# Designing a minibinder against a ParA family protein

The target is a ParA family protein from Gammaproteobacteria, and the sequence used here may be a single domain of it. Its binding site combines a largely hydrophobic helical surface with a neighboring strand near the C-terminus.

Target sequence: MCVSATVCSKGGVGKTTSTANLGGLLADAGFRVLLIDLDSQPTLSSYYELSQPAPGGVYELLATDLVDLDQIISKTAIPNLDIVVSNDYRNQLQQLLLNAPNGRFRLIGLLDRFSDRYDAILKRI

The binder has 81 residues, with three helices and a short strand.

Starting sequence: SAEDRRARRMARQMRQLLLEINPESSQDFLDYFEENAFRILRMMARGIGEAAAAQGLLELLREFADEYGGDVLFEYRRENQ

The two are predicted to dock like this:
């Protein structure tokens, strides 16, 4: 049994904090950074104060085809640092991705939508 | 200089965060990362070759993600795409 799998089930506390802090450092260095919190436990989403919370998050990003990015991207209080918050509290995204006609490619195509706005995208799964 | 000290501090912080993301990261890679990140951050702080330096830092992070990234993915804008 992989010990890392057990650590992942414990919510990945060290990885979440480190991902958040790496995003913050990159933003401080002048990069435009997007965090995407794909964890059903919204620990990354709670790490930074939001100056402009969006009404949607990761569920709308992945579950709908006609998403307005301004409705799912929240701005944090840190300049240059934005986040798509975890809001999959019913834990439905894995099943939605498995049932989509082109499920694997859906994530790749969605990331392209951010490439003009951001220099770096950090996902926490 | 103050700029150099800040750039070194930031590079060390990034190194430590990469180690925390994957504790199995090799020390040789982390040494390579820290030194190159320091030089890049120093150039960015001085306003010398900022765009090329910024791309270089993102490429170092992509090297980390390719070898050690696991649950964390890096995507970046490419100048020549």
């Amino acid at each position: 049994m992989c010990v890392s799998a057990t650590v992942c089930s414990k919510g990945g506390v060290g990885k979440t904090t480190s991902t958040a802090n790496l995003g913050g450092l990159l933003a401080d260095a002048g990069f435009r950074v997007l965090l995407i919190d794909l964890d059903s436990q919204p620990t990354l989403s709670s790490y930074y104060e939001l100056s402009q919370p969006a009404p949607g998050g990761v569920y709308e990003l992945l579950a709908t085809d006609l998403v307005d990015l301004d409705q799912i991207i929240s701005k944090t209080a840190i300049p240059n640092l934005d986040i798509v918050v975890s809001n999959d509290y019913r834990n439905q995204l894995q099943q939605l991705l498995l049932n989509a006609p082109n499920g694997r490619f859906r994530l790749i195509g969605l990331l392209d939508r951010f490439s003009d706005r951001y220099d770096a995208i950090l996902k926490r799964i | 200089s103050a700029e150099d000290r800040r750039a070194r501090r930031m590079a060390r912080q990034m190194r430590q965060l990469l180690l925390e993301i994957n504790p199995e990261s090799s020390q040789d890679f982390l040494d390579y990362f820290e030194e190159n990140a320091f030089r890049i951050l120093r150039m960015m702080a001085r306003g010398i070759g900022e765009a090329a330096a910024a791309q270089g830092l993102l490429e170092l992070l992509r090297e980390f993600a390719d070898e050690y990234g696991g649950d964390v993915l890096f995507e970046y804008r490419r100048e020549n795409q």

All structures and outcomes here are computed rather than measured, with each mutation's effect inferred from a predicted interface. Each trial is compared with the parent, the best design so far. Residues belong to the binder unless identified as the target's.

## The first and third helices

If lysine is put in place of Glu20, the binder is predicted to bind worse. Glu20, in the first helix, hydrogen-bonds to target Ser18, whereas the lysine variant has no reliable placement on the target. The reversed charge may be responsible, but there are no dependable contacts to show how.

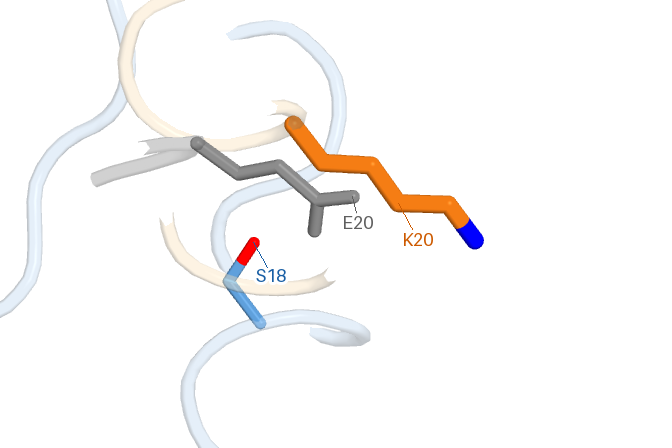
Lysine in place of Glu20 beside target Ser18, with the old side chain gray, the new one orange and the target's residues blue. The close-ups each come from a single predicted structure, whose polar contacts are dashed; some don't hold up in repeat predictions, and the text doesn't count them.

The verdict on phenylalanine in place of Leu61 is reduced predicted binding. Leu61, in the third helix, rests against target Leu26. The ring reaches target Leu22 as well, but the binder shifts, bringing Leu58 against target Val3. The extra bulk probably displaces the helix, so added contacts need not mean a better fit.

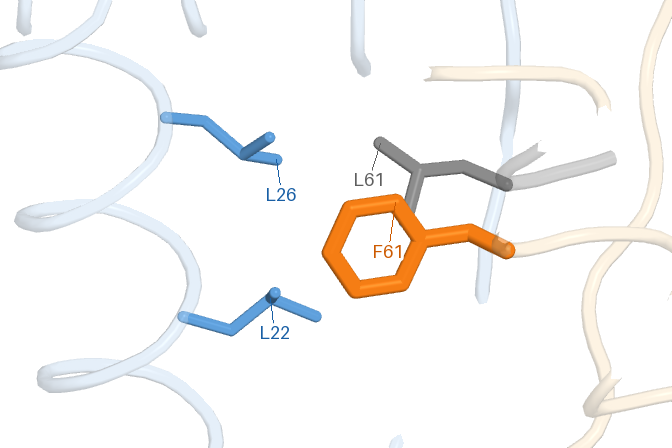
Phenylalanine in place of Leu61, with target Leu22 and Leu26.

It seems that phenylalanine in place of Leu57 is unfavorable to modelled binding. This third-helix leucine lies against target Phe31, and after the mutation the binder's position becomes uncertain. A rigid ring may not fit the space that leucine fills.

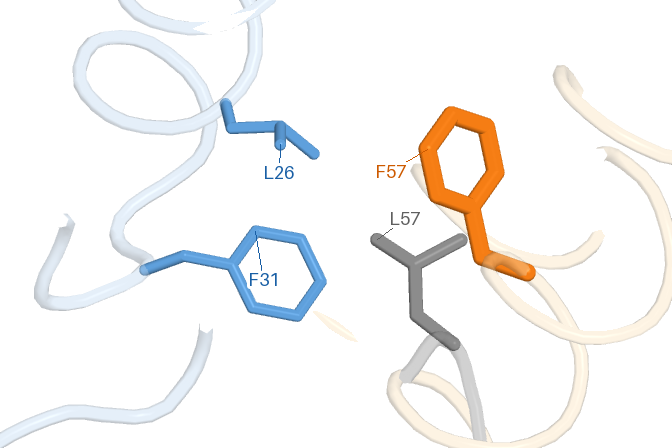
Phenylalanine in place of Leu57, with target Leu26 and Phe31.

If you put arginine in place of Ala54, predicted binding goes up. Alanine, also in the third helix, touches only target Phe31. Arginine keeps that contact and adds a hydrogen bond to the backbone of target Gly30 and a salt bridge to target Asp119. Its hydrocarbon stem and charged tip appear well matched to a spot where an aromatic ring lies near an acid. Elsewhere, Glu75 meets target Leu111 and Leu58 leaves target Asp119. This design becomes the parent.

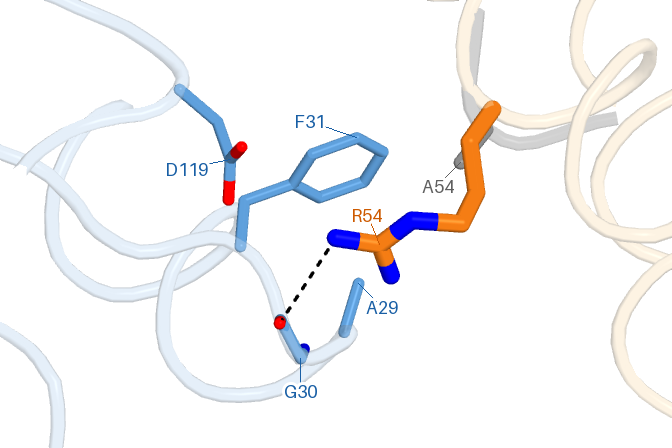
Arginine in place of Ala54, with target Ala29, Gly30, Phe31 and Asp119.

## The strand and the third helix

If isoleucine is put in place of Arg54 and valine in place of Glu75, the binder is expected to bind far worse. Isoleucine still touches target Phe31 but cannot make arginine's hydrogen bond or salt bridge. In the strand, valine keeps the backbone hydrogen bond to target Ile121 while trading target Leu111 for target Ala120. The binder shifts, and Tyr76 engages all of these strand-side partners. Losing arginine's polar contacts plausibly contributes, but the two mutations cannot be separated.

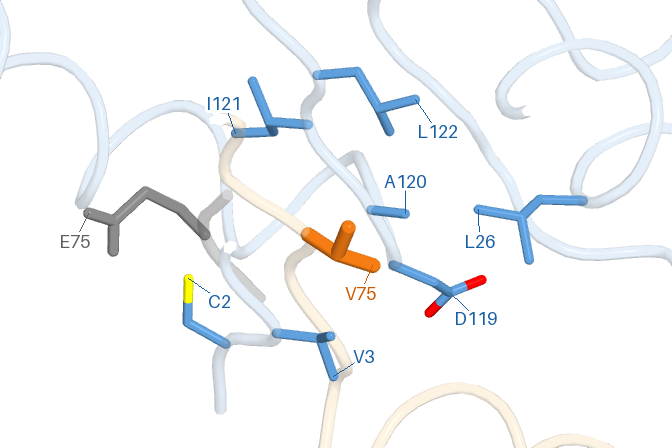
Valine in place of Glu75, with target residues including Ala120, Ile121 and Leu122.

The verdict on glutamine in place of Leu73 is reduced computed binding. Leu73 pairs backbone to backbone with target Lys123 and lies against target Lys123 and Ile125. Glutamine loses these contacts and only grazes target Ser4, Ala5 and Thr6. In this parent, leucine's hydrophobic contacts may help hold the strand in position.

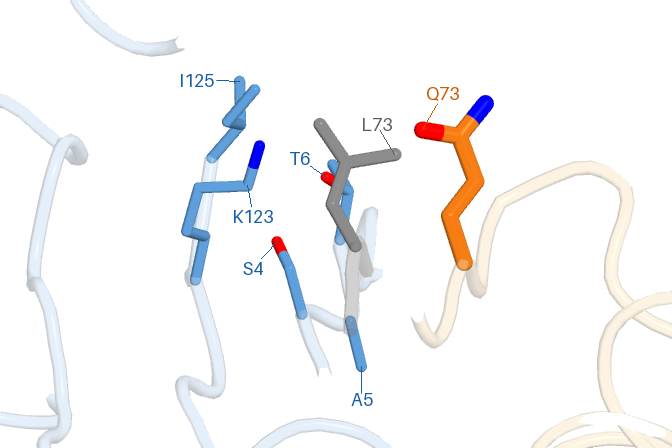
Glutamine in place of Leu73, with target Ser4, Ala5, Thr6, Lys123 and Ile125.

It seems that phenylalanine in place of Ala65, together with glutamine in place of Leu73, is highly favorable to predicted binding. Ala65, in the third helix, makes no consistent contact, whereas the ring reaches target Leu22 and Leu122, bridging the target's helix and strand. Gln73 now keeps leucine's backbone pairing and packing, and adds a hydrogen bond to target Lys123. Met10, Asp71 and Val72 also gain contacts with target Ala29, Ile125 and Lys15, respectively.

Because glutamine alone is unfavorable, the gain points to Phe65, which probably fills a hydrophobic gap and steadies the strand. Both mutations join Arg54 in the new parent.

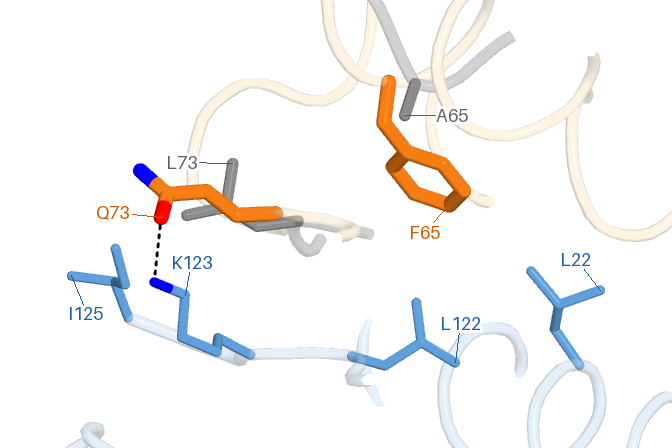
Phenylalanine in place of Ala65 and glutamine in place of Leu73, with target Leu22, Leu122, Lys123 and Ile125.

## The loops

If you put aspartate in place of Gly49, predicted binding stays about the same. Neither residue makes lasting contact with the target from this loop, which likely explains the indifference. The parent keeps glycine.

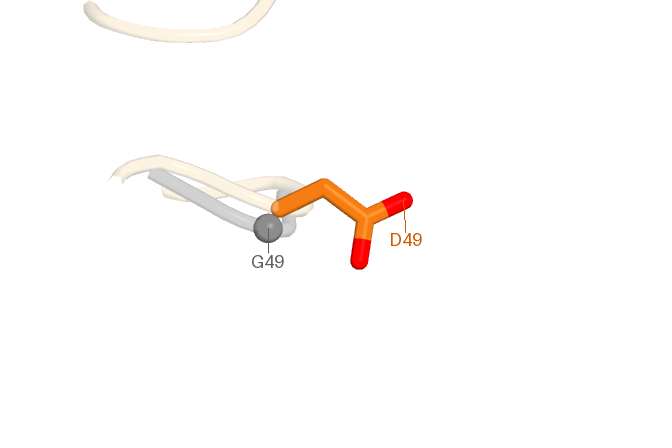
Aspartate in place of Gly49, with no target residue near enough to draw.

If serine is put in place of Arg77, the binder is expected to bind about equally well. Arg77, just past the strand, leans on target Ser115. Serine instead hydrogen-bonds to the backbone of target Ser115 and Tyr118, and its own backbone pairs with target Asp119. Such bonds may gain little when they merely replace bonds to water. The mutation is not kept.

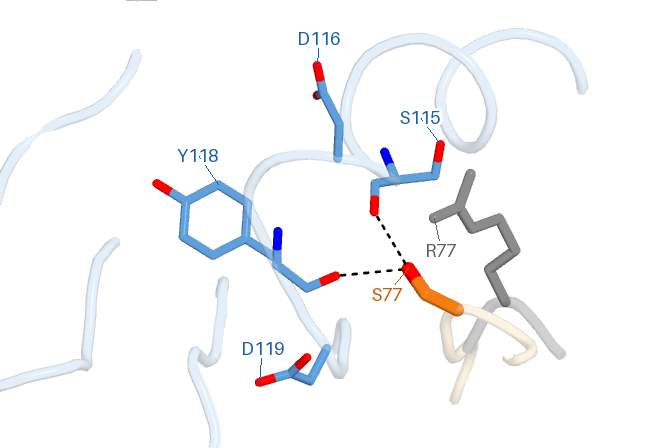
Serine in place of Arg77, with target Ser115, Asp116, Tyr118 and Asp119.

## Across the helical face and the strand

The verdict on asparagine in place of Leu17 with serine in place of Glu20 is essentially unchanged predicted binding. Leu17, in the first helix, touches target Ser18, Asn21 and Leu22. Asparagine gives up the last of these and hydrogen-bonds to target Asn21, while Ser20 preserves the bond to target Ser18. Other contacts rearrange: for example, Met14 gains target Leu22 and Met10 loses target Leu25. Gains and losses may cancel, and the parent stands.

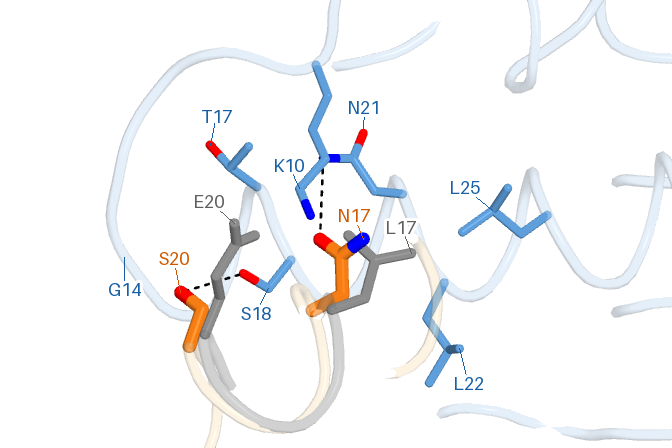
Asparagine in place of Leu17 and serine in place of Glu20, with target residues including Ser18, Asn21 and Leu22.

It seems that tryptophan in place of Arg54 is unfavorable to computed binding. The indole only brushes target Phe31, and the bonds to target Gly30 and Asp119 disappear. New contacts from Ile21 and Gly69 to target Lys15 do not make up the loss. Taken with alanine and isoleucine, this suggests that position 54 benefits from arginine's polar tip more than from size.

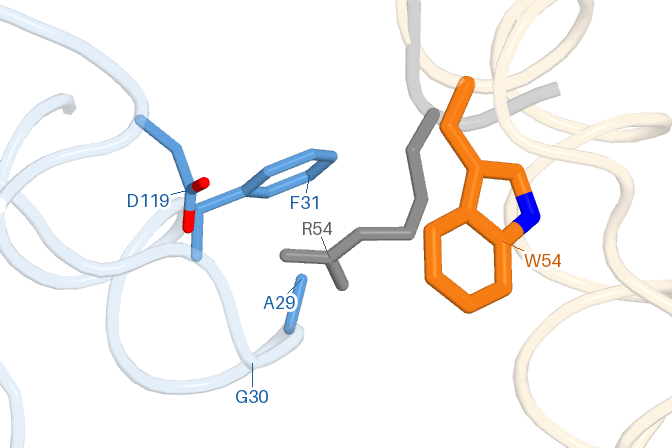
Tryptophan in place of Arg54, with target Ala29, Gly30, Phe31 and Asp119.

If you put proline in place of Gln73, predicted binding falls sharply. Proline still touches target Ile125 but loses every contact with target Lys123. Nearby, Asp71 loses its salt bridges to target Lys15 and Arg124 and its backbone bond to target Ile125. Proline has no amide hydrogen to donate and restricts the backbone, so it probably disrupts the pairing of the strands.

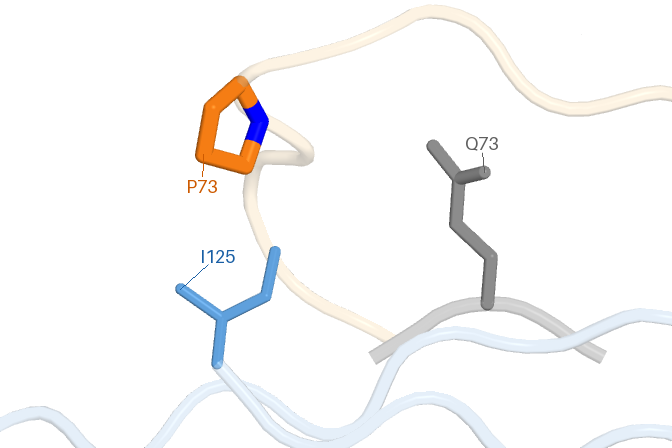
Proline in place of Gln73 near target Ile125, with the parent laid onto the variant's pose.

If tryptophan is put in place of Leu57, the binder is predicted to bind far worse. Tryptophan touches target Leu26 as well as leucine's partner, target Phe31, but the binder adopts a different pose. As with phenylalanine here, the likely difficulty is too little room for a ring.

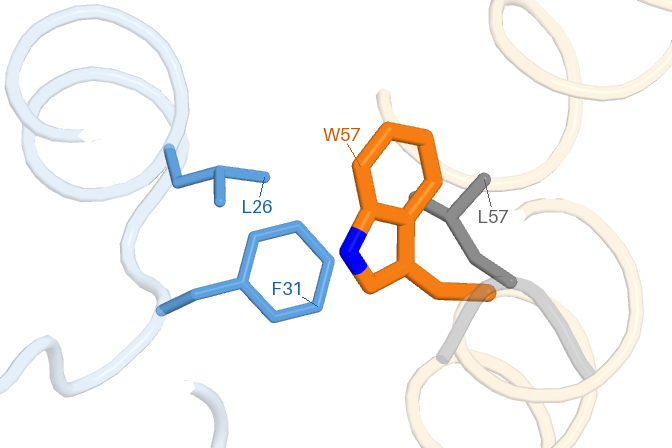
Tryptophan in place of Leu57, with target Leu26 and Phe31.

The verdict on tryptophan in place of Glu20 is little change in modelled binding. The hydrogen bond to target Ser18 gives way to packing against target Met1 and Val13. Since both serine and tryptophan are tolerated, lysine's effect may reflect charge more than size, although it was tested in an earlier parent. Glu20 stays.

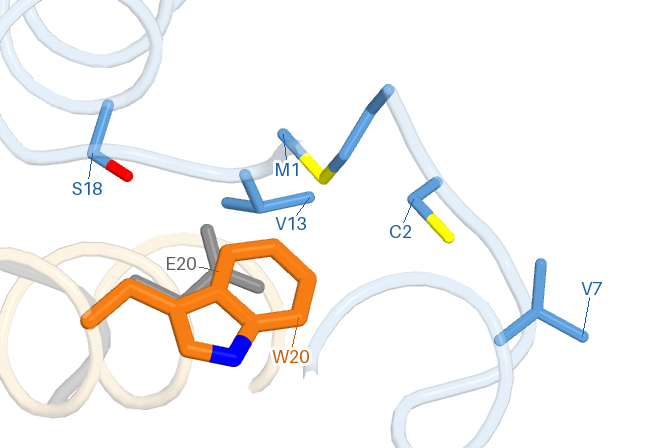
Tryptophan in place of Glu20, with target residues including Met1, Val13 and Ser18.

It seems that arginine in place of Met43, with glutamate in place of Gln73, is inconsequential for predicted binding. Position 43, in the second helix, has no regular target partner before or after. Glu73 retains the backbone pairing and packing, and forms a salt bridge to target Lys123 where glutamine makes a hydrogen bond. Pairing appears to matter more here than charge. Neither mutation is carried forward.

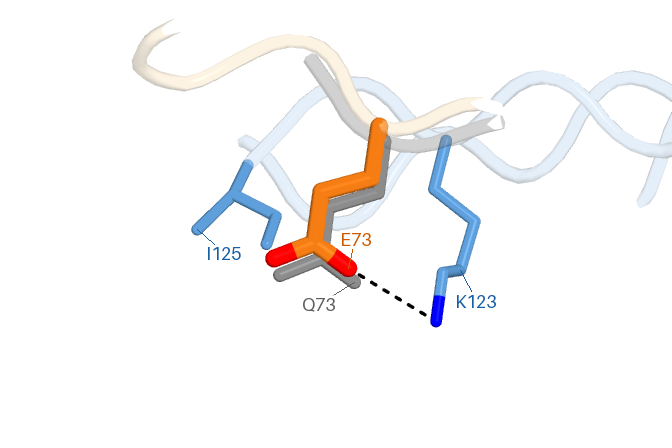
Glutamate in place of Gln73, with target Lys123 and Ile125.

If you put leucine in place of Ile21, computed binding holds roughly steady. Both isomers touch target Ser18 from the first helix, and leucine also reaches target Lys15. Meanwhile Val72 loses that lysine and Leu61 gains target Leu22. This conservative mutation appears only to redistribute packing, and the parent is retained.

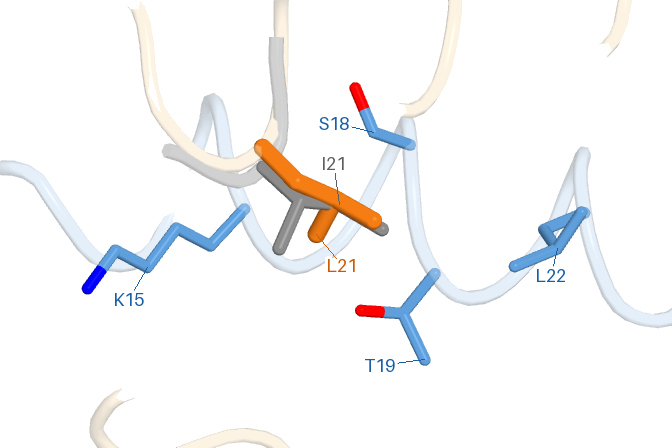
Leucine in place of Ile21, with target Lys15, Ser18, Thr19 and Leu22.

If aspartate is put in place of Leu18 and arginine in place of Leu57, the binder is expected to bind far worse. In the parent, Leu18 of the first helix just skims target Leu22, and Leu57 sits against target Phe31. The variant cannot be placed on the target with any certainty. Burying charges in hydrophobic surroundings is costly and could disturb the interface or the binder's own fold, but neither mutation can be singled out.

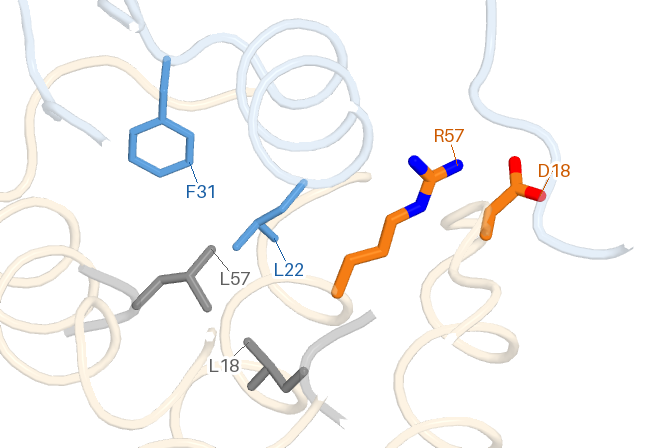
Aspartate in place of Leu18 and arginine in place of Leu57, with target Leu22 and Phe31 and the variant laid onto the parent's pose.

## The whole interface

The best design carries arginine in place of Ala54, phenylalanine in place of Ala65 and glutamine in place of Leu73. It is predicted to bind far better than the starting design, and its interface is modelled with confidence.

Final sequence: SAEDRRARRMARQMRQLLLEINPESSQDFLDYFEENAFRILRMMARGIGEAAARQGLLELLREFFDEYGGDVQFEYRRENQ

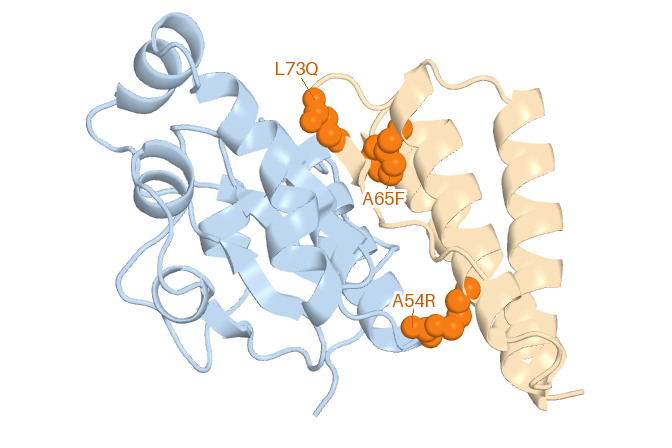
The final complex, with the target pale blue, the binder pale orange and the side chains that differ from the start as orange spheres.

The predictions favor a hydrophobic third helix with carefully sized side chains: phenylalanine at 65 to span target Leu22 and Leu122, and leucines at 57 and 61 against target Phe31 and Leu26. At the edge of this patch they favor arginine at 54, which reaches target Asp119 and the backbone of target Gly30. They also favor a strand whose positions 73 and 75 pair with target Lys123 and Ile121, with glutamine or glutamate acceptable at 73 once Phe65 is present.

Loop positions 49 and 77 and first-helix positions 17 and 21 tolerate the mutations tried. The changes to avoid, by these predictions, are aromatic rings at 57 or 61, a hydrophobic replacement for Arg54, lysine at 20, charges at 18 and 57 together, and proline in the paired strand.